Student: The target is the ribonuclease P protein component from Desulfovibrionales: MSRLAWNKERRLLRSPEFKACYEQGKKHFTRSFILFILKRSSPGPGIRLGLTVSKKMGHAVARNRIKRVVREYFRLHQFDFDLPLDVVVVPKRNLEAKQLTLALATEEFTPLLSRLRAEAAAS

The starting nanobody is: EVQLVESGGGVVQPGGSLRLSCAASGFTYSWYLDEWVRQAPGKGPEWVSSISDDGGYIYYADSVKGRFTISRDNSKNTLYLQMNSLRPEDTALYYCAREGFEDGELEDKSSQGTLVTVSS

Folding the sequences together gives this model.
């Protein structure tokens, strides 16, 4: 249970951390998401995740579902992609909250993160 | 102070074409994503297409792929939607939207919309 826990150190919590990702990070696009990914110089607890889910994505229930599924993906894969990255995930308008599942999130995020893992290993 | 003003709607026969324009002004976002969204009578909003600020990222809804083309002219700060091979089911209020970040906050602005009617 604790091995798969997602502790507070793996969350982006403050506006300057989000701003750094948006301004200094690289933009990555999937079908349903935009990811802003900033490489940290110091090792940390692996990927730190921030979420920005605008009101255009629906009511609070819909927005909370998106947050929950995205967080679950990164929690389950935290050791598969143990990289020193700050990641802000922004869902695009084409994402319907009711259709978002862990399987869909996996299809969209895993190829990107696998590529980044391979690039980090080659350096 | 930020504005999105669309134009180009109207009535067209099936198989026809229309070009929508959306002029943007007053924005100072560090990055943004421009979108076209439509809403048919009695239905919820349906995303149509998106284009990134640098034009390098373009996506379409499956229902419009091959018929609609999104583009932008940065010299005029204008977003376009070229709609070809129009069908009655494309009848909707079309509006443009811009999502981006300013000073660490998410901004999302939409235009009022322009009506497109496809009928014989």
């Amino acid at each position: 249970m604790s091995r798969l826990a997602w502790n507070k150190e793996r969350r982006l919590l403050r506006s300057p951390e989000f701003k750094a990702c948006y301004e200094q990070g690289k933009k990555h696009f999937t079908r349903s998401f935009i990811l802003f990914i900033l490489k940290r110089s110091s090792p940390g607890p692996g990927i730190r995740l921030g979420l920005t889910v605008s009101k255009k994505m629906g009511h609070a229930v819909a927005r909370n579902r998106i947050k929950r599924v995205v967080r679950e993906y990164f929690r389950l894969h935290q050791f598969d992609f143990d990289l020193p990255l700050d990641v802000v995930v922004v869902p695009k308008r084409n994402l319907e909250a009711k259709q978002l599942t862990l399987a869909l999130a996996t299809e969209e995020f895993t190829p990107l993160l696998s590529r980044l893992r391979a690039e980090a290993a080659a350096s | 102070e930020v504005q999105l003003v669309e134009s180009g709607g109207g009535v067209v026969q099936p198989g026809g074409s229309l070009r929508l324009s959306c002029a943007a002004s007053g924005f100072t976002y560090s990055w943004y994503l421009d979108e076209w969204v439509r809403q048919a009578p009695g239905k919820g909003p349906e995303w149509v297409s998106s284009i990134s600020d640098d034009g390098g990222y373009i996506y379409y809804a499956d229902s419009v792929k091959g018929r609609f083309t999104i583009s932008r002219d940065n010299s005029k700060n204008t977003l376009y939607l070229q709609m070809n091979s129009l069908r009655p089911e494309d009848t909707a209020l079309y509006y443009c939207a811009r999502e981006g970040f300013e000073d660490g906050e998410l901004e999302d602005k939409s235009s009022q919309g322009t009506l497109v009617t496809v009928s014989s």

Every structure and binding outcome here is computed, with nothing measured.

Numbering sequentially along each chain, what does serine in place of the binder's Glu35 do?

Tutor: The starting design has no reliable placement on the target, so its contacts are unknown. This variant comes out behind in the prediction. It cannot be placed either, leaving the reason open.

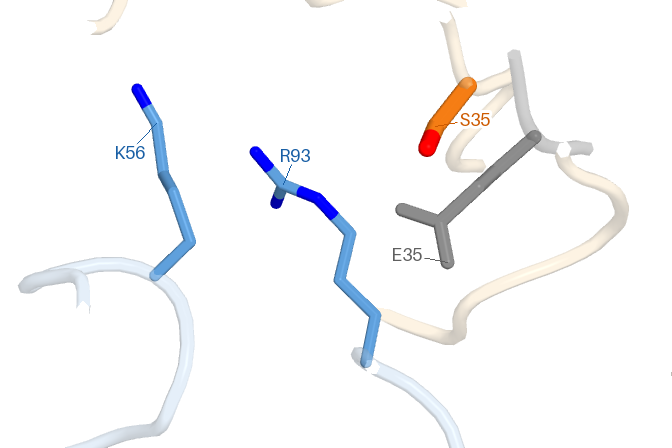
Serine (orange) in place of Glu35 (gray), with target Lys56 and Arg93 (blue). Each close-up shows one of several predicted models, with close polar atoms joined by dashes; the discussion ignores those that don't recur across predictions.

Student: And leucine in place of Phe101?

Tutor: Computed binding goes down. An aromatic ring becomes a branched aliphatic group, but there is no dependable pose to interpret.

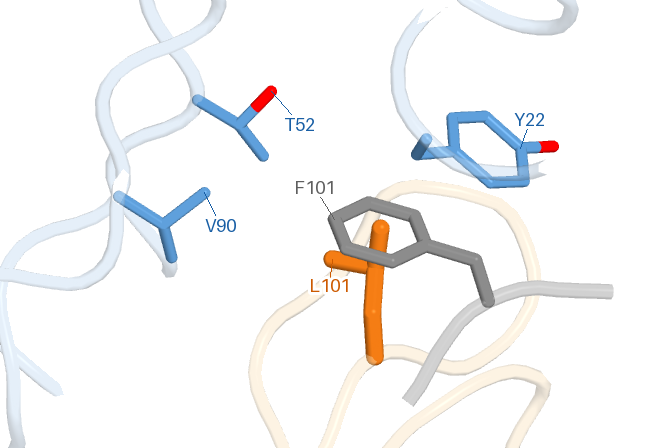
Leucine in place of Phe101, with target Tyr22, Thr52 and Val90.

Student: What about histidine in place of Phe101, keeping a ring?

Tutor: That swap is also predicted to be harmful. Where the more polar ring would sit is unclear.

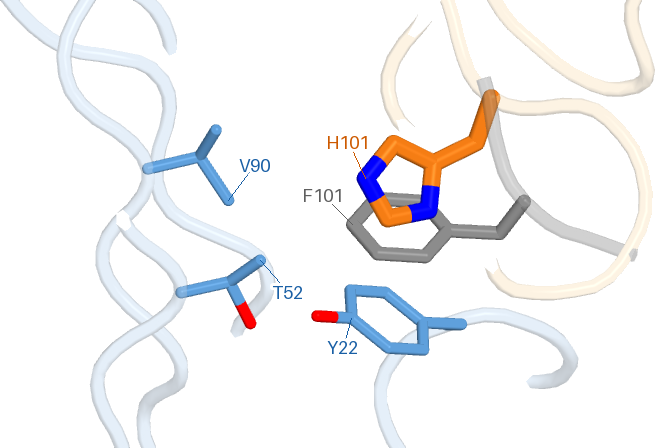
Histidine in place of Phe101, with target Tyr22, Thr52 and Val90.

Student: Tyrosine in place of Trp31?

Tutor: Predicted affinity decreases with the smaller aromatic group, and the pose remains uncertain.

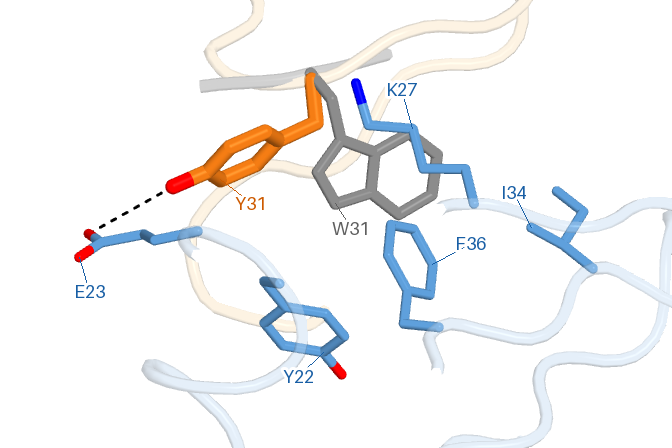
Tyrosine in place of Trp31, with target Lys27, Ile34 and Phe36.

Student: Tyrosine in place of Asp53?

Tutor: Trading a negative charge for a ring comes out behind in the prediction, without trustworthy contacts to explain why.

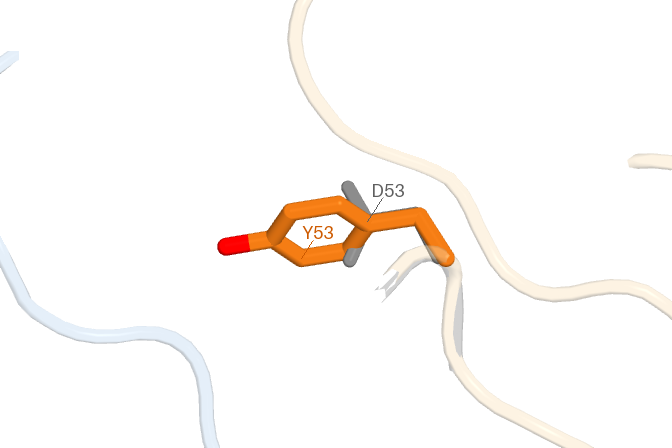
Tyrosine in place of Asp53, the old binder overlaid on the new pose, with no target residue near enough to draw.

Student: And tyrosine in place of Glu99?

Tutor: Computed binding is about unchanged, and the placement is still unresolved. The starting design remains the parent sequence.

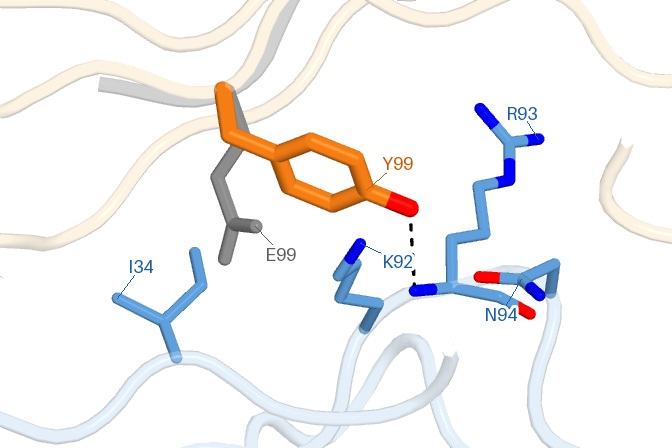
Tyrosine in place of Glu99, the old binder overlaid on the new pose, with target Ile34, Lys92 and Arg93.

Student: What happens with tryptophan in place of Leu106?

Tutor: Leucine's partners are unknown, but the swap is predicted to stabilize the complex. The binder now has a well-defined pose, with Trp106 against the target's strand residues Thr52 and Val90. The broad indole ring probably covers this surface better than leucine can. Trp106 joins the parent sequence.

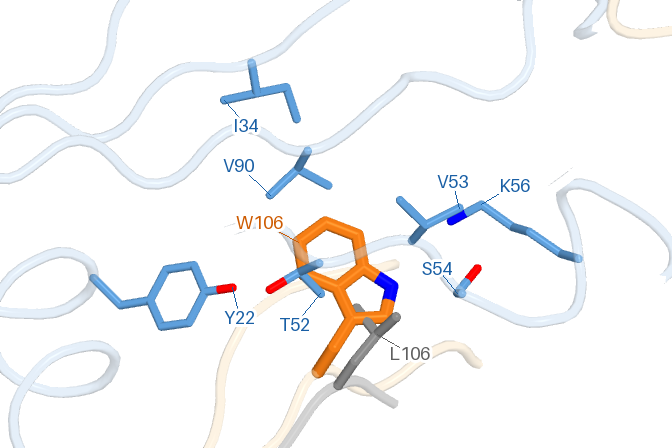
Tryptophan in place of Leu106, with target Tyr22, Thr52 and Val90.

Student: How about tryptophan in place of Tyr59?

Tutor: Tyr59 rests against the target's Arg31. With tryptophan, predicted affinity decreases sharply and the pose becomes uncertain again. The larger ring may not fit beside that target loop.

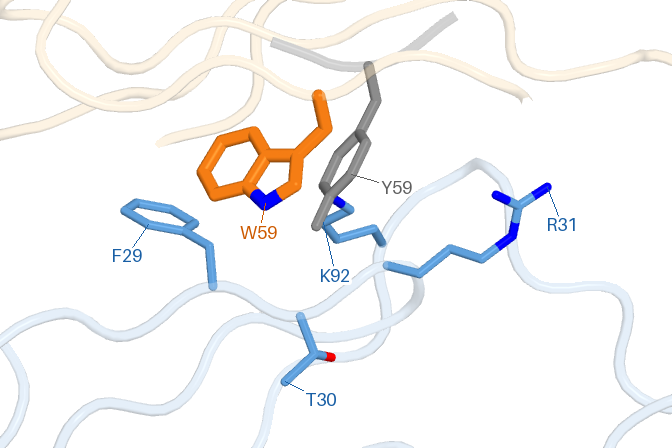
Tryptophan in place of Tyr59, with target Phe29, Arg31 and Lys92.

Student: Tryptophan in place of Glu35?

Tutor: Glu35 lies against the target's Arg93 and forms a salt bridge with it. This variant comes out far behind in the prediction, with no reliable placement. A bulky neutral ring cannot supply that charge pairing, which likely helps position the binder.

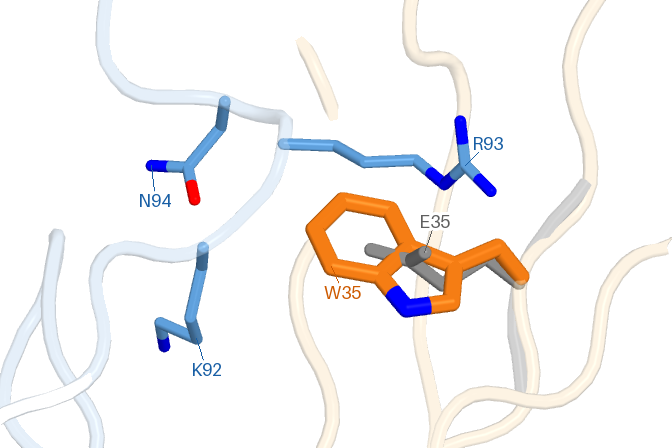
Tryptophan in place of Glu35, overlaid on the earlier pose, with target Lys92, Arg93 and Asn94.

Student: Leucine in place of Trp31?

Tutor: Trp31 covers Lys27, Ile34 and Phe36 on the target's strands. Computed binding goes down steeply, and the defined pose is lost. Leucine is hydrophobic too, but probably too small to span that patch.

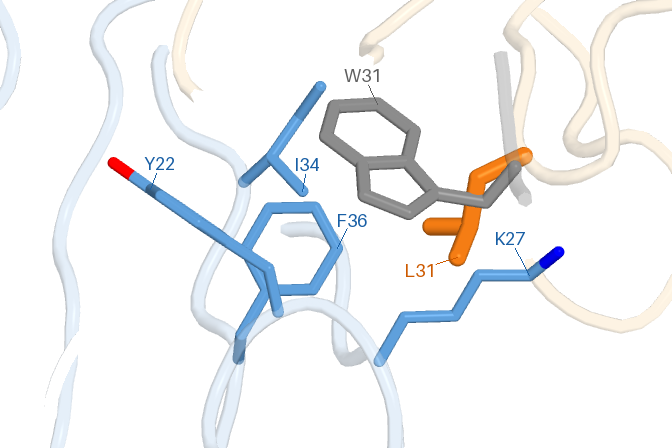
Leucine in place of Trp31, with target Lys27, Ile34 and Phe36.

Student: What does proline in place of Glu35 do?

Tutor: It removes the acid paired with the target's Arg93, and is predicted to destabilize the complex greatly. No convincing pose remains. Besides lacking charge, proline has no backbone amide hydrogen and may disturb the nanobody's own strand.

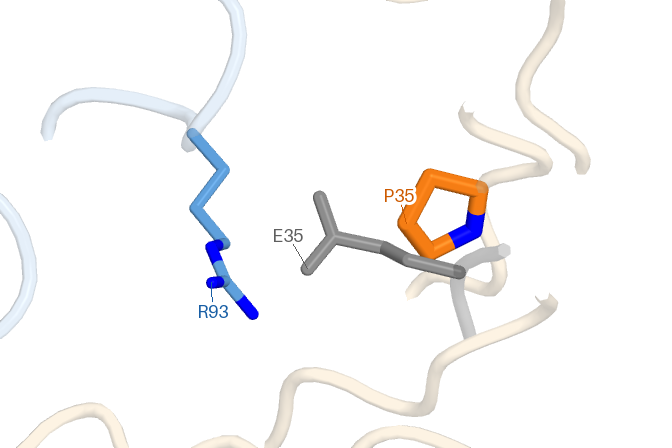
Proline in place of Glu35, with target Arg93.

Student: Glutamine in place of Tyr59?

Tutor: This gives up the ring leaning on the target's Arg31. Predicted affinity increases, so Gln59 enters the parent sequence. It hydrogen bonds to the target's Lys92 and to the backbone of Arg31, while the binder's Lys65 no longer sits near the like charge of Arg31. A slender polar side chain seems to suit these loops better than tyrosine or tryptophan, and reduced repulsion may contribute.

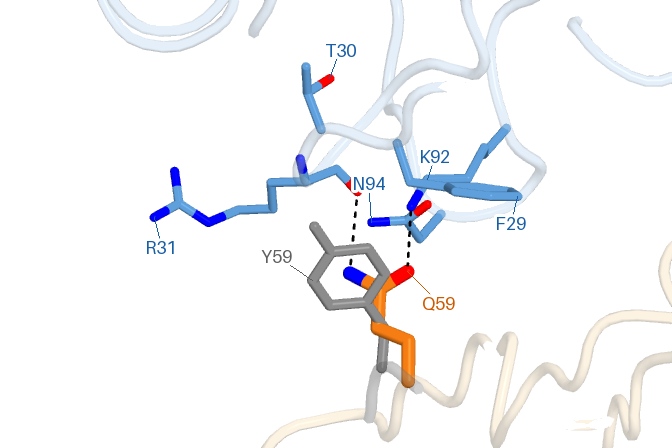
Glutamine in place of Tyr59, with target Arg31 and Lys92.

Student: On this parent sequence, what about tyrosine in place of Trp31?

Tutor: Trp31 now touches the target's Lys27, Phe29, Ile34 and Phe36. The swap is predicted to be very harmful. Tyrosine keeps Lys27 and Phe36 but loses Phe29 and Ile34, instead contacting the target's helix residues Tyr22 and Glu23 and hydrogen bonding to their backbone. The binder's Asp53 also gains a salt bridge to Lys27. Apparently these polar gains cannot repay the lost hydrophobic coverage.

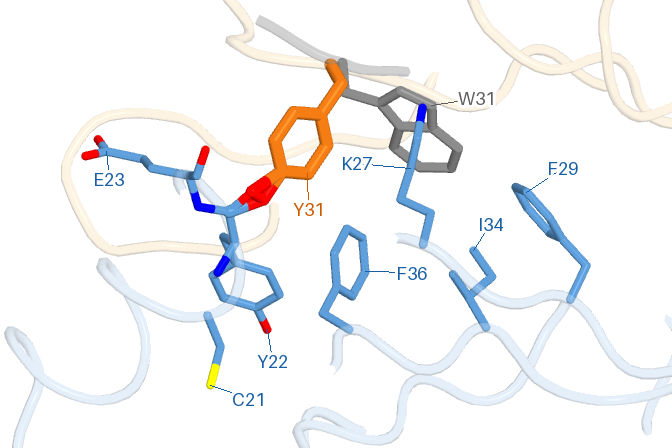
Tyrosine in place of Trp31, with target Tyr22, Glu23, Phe29 and Ile34.

Student: Isoleucine in place of Phe101?

Tutor: Phe101 sits among the target's Phe18, Tyr22, Phe36, Val88 and Val90. Computed binding goes up, and Ile101 is carried forward. It touches only Tyr22 and Phe36, while the binder's Glu105 gains a hydrogen bond to the target's Ser15.

The contacts do not fully explain the gain; perhaps isoleucine's shape lets the binder's loop settle better. Smaller is not automatically better, since leucine and histidine came out behind, although in a parent sequence without a settled pose.

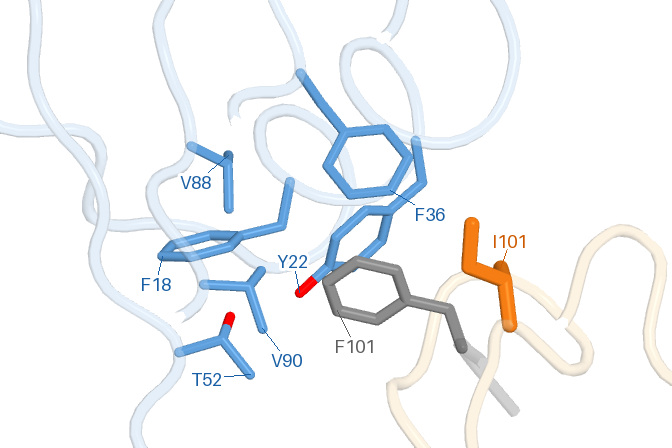
Isoleucine in place of Phe101, with target Phe18, Tyr22 and Phe36.

Student: And glutamine in place of Gly104?

Tutor: Gly104 only grazes Lys19, Tyr22 and Glu23 on the target's helix. The variant comes out behind in the prediction. Glutamine meets the target's Ser15 and Lys19, hydrogen bonding to Ser15. The binder's Tyr32 gains contacts with target Lys27 and Phe36 and a hydrogen bond to the Tyr22 backbone, but the binder's Trp31 loses target Lys27, Phe29 and Ile34. Adding a side chain here may shift the binder at the expense of more valuable packing.

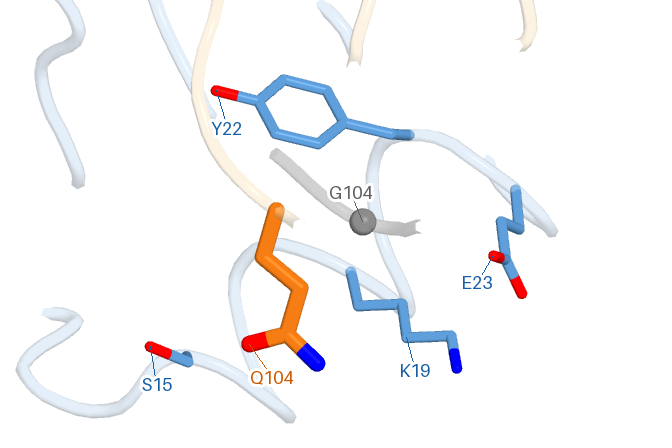
Glutamine in place of Gly104, with target Ser15, Lys19 and Tyr22.

Student: With Ile101 present, how does tyrosine in place of Trp31 fare?

Tutor: Trp31 still spans the target's Lys27, Phe29, Ile34 and Phe36. Predicted affinity decreases. Tyrosine reaches only Lys27 and Phe36, again suggesting that this patch needs the larger ring. The binder's Tyr57 gains a hydrogen bond to the backbone of target Thr30, but the binder's Lys65 is back near the positive charge of target Arg31.

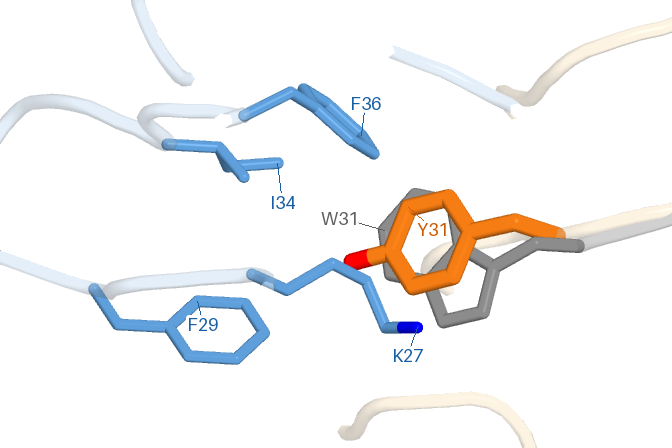
Tyrosine in place of Trp31, with target Lys27, Phe29, Ile34 and Phe36.

Student: And tryptophan in place of Glu35 on this same parent sequence?

Tutor: Glu35 still pairs with the target's Arg93. Computed binding goes down. Tryptophan lies against target Lys92 and Arg93, and the binder's Glu99 picks up a salt bridge to Arg93, which seems only partial compensation. Serine, proline and tryptophan all trail glutamate, consistent with a preference for negative charge here.

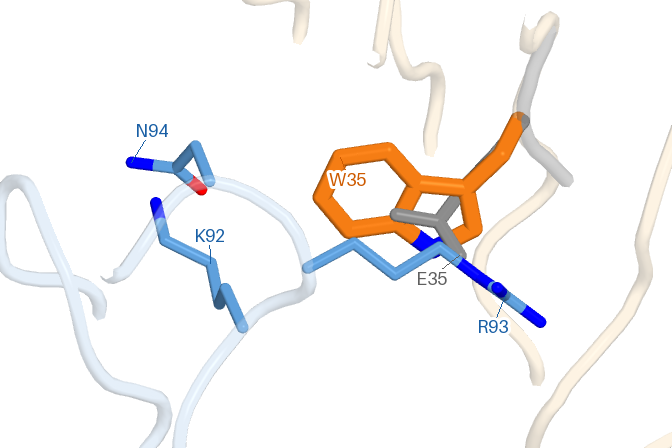
Tryptophan in place of Glu35, with target Lys92, Arg93 and Asn94.

Student: Which design is best overall?

Tutor: The one carrying Trp106, Gln59 and Ile101, which comes out far ahead of the start in the prediction: EVQLVESGGGVVQPGGSLRLSCAASGFTYSWYLDEWVRQAPGKGPEWVSSISDDGGYIQYADSVKGRFTISRDNSKNTLYLQMNSLRPEDTALYYCAREGIEDGEWEDKSSQGTLVTVSS

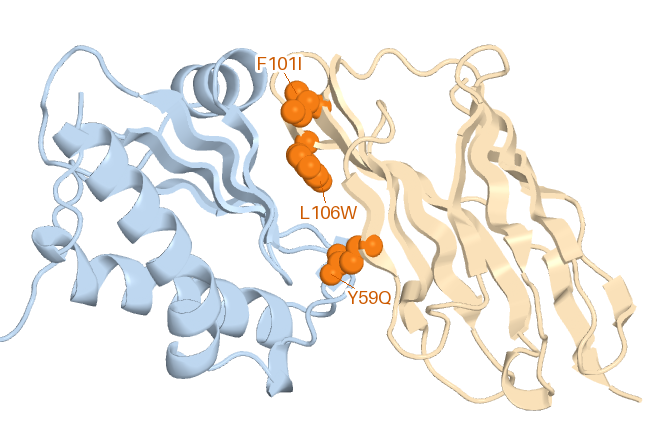
The final complex, target pale blue and binder pale orange, with the changed side chains Gln59, Ile101 and Trp106 as orange spheres.

Student: So what does this target want from a binder?

Tutor: The predictions favor broad hydrophobic cover of its strands and neighboring helix. The binder's Trp31 spans target Lys27, Phe29, Ile34 and Phe36; Trp106 covers target Tyr22, Phe36, Thr52 and Val90; and the compact Ile101 shares Tyr22 and Phe36.

Around that core, they favor acids facing positive charges: binder Glu35 and Asp108 pair with target Arg93, and Glu99 with target Lys56. Hydrogen bonds join binder Gln59 to the target's Arg31 backbone and Lys92, Tyr57 to Lys92, and Glu105 to Ser15. The binder's Val37 and Trp47 add packing against Arg93.

They disfavor shrinking the binder's Trp31, removing the acid at 35, putting a bulky ring at 59, or replacing Gly104 with glutamine. Extra hydrogen bonds appear to be a poor trade when they cost Trp31 its packing.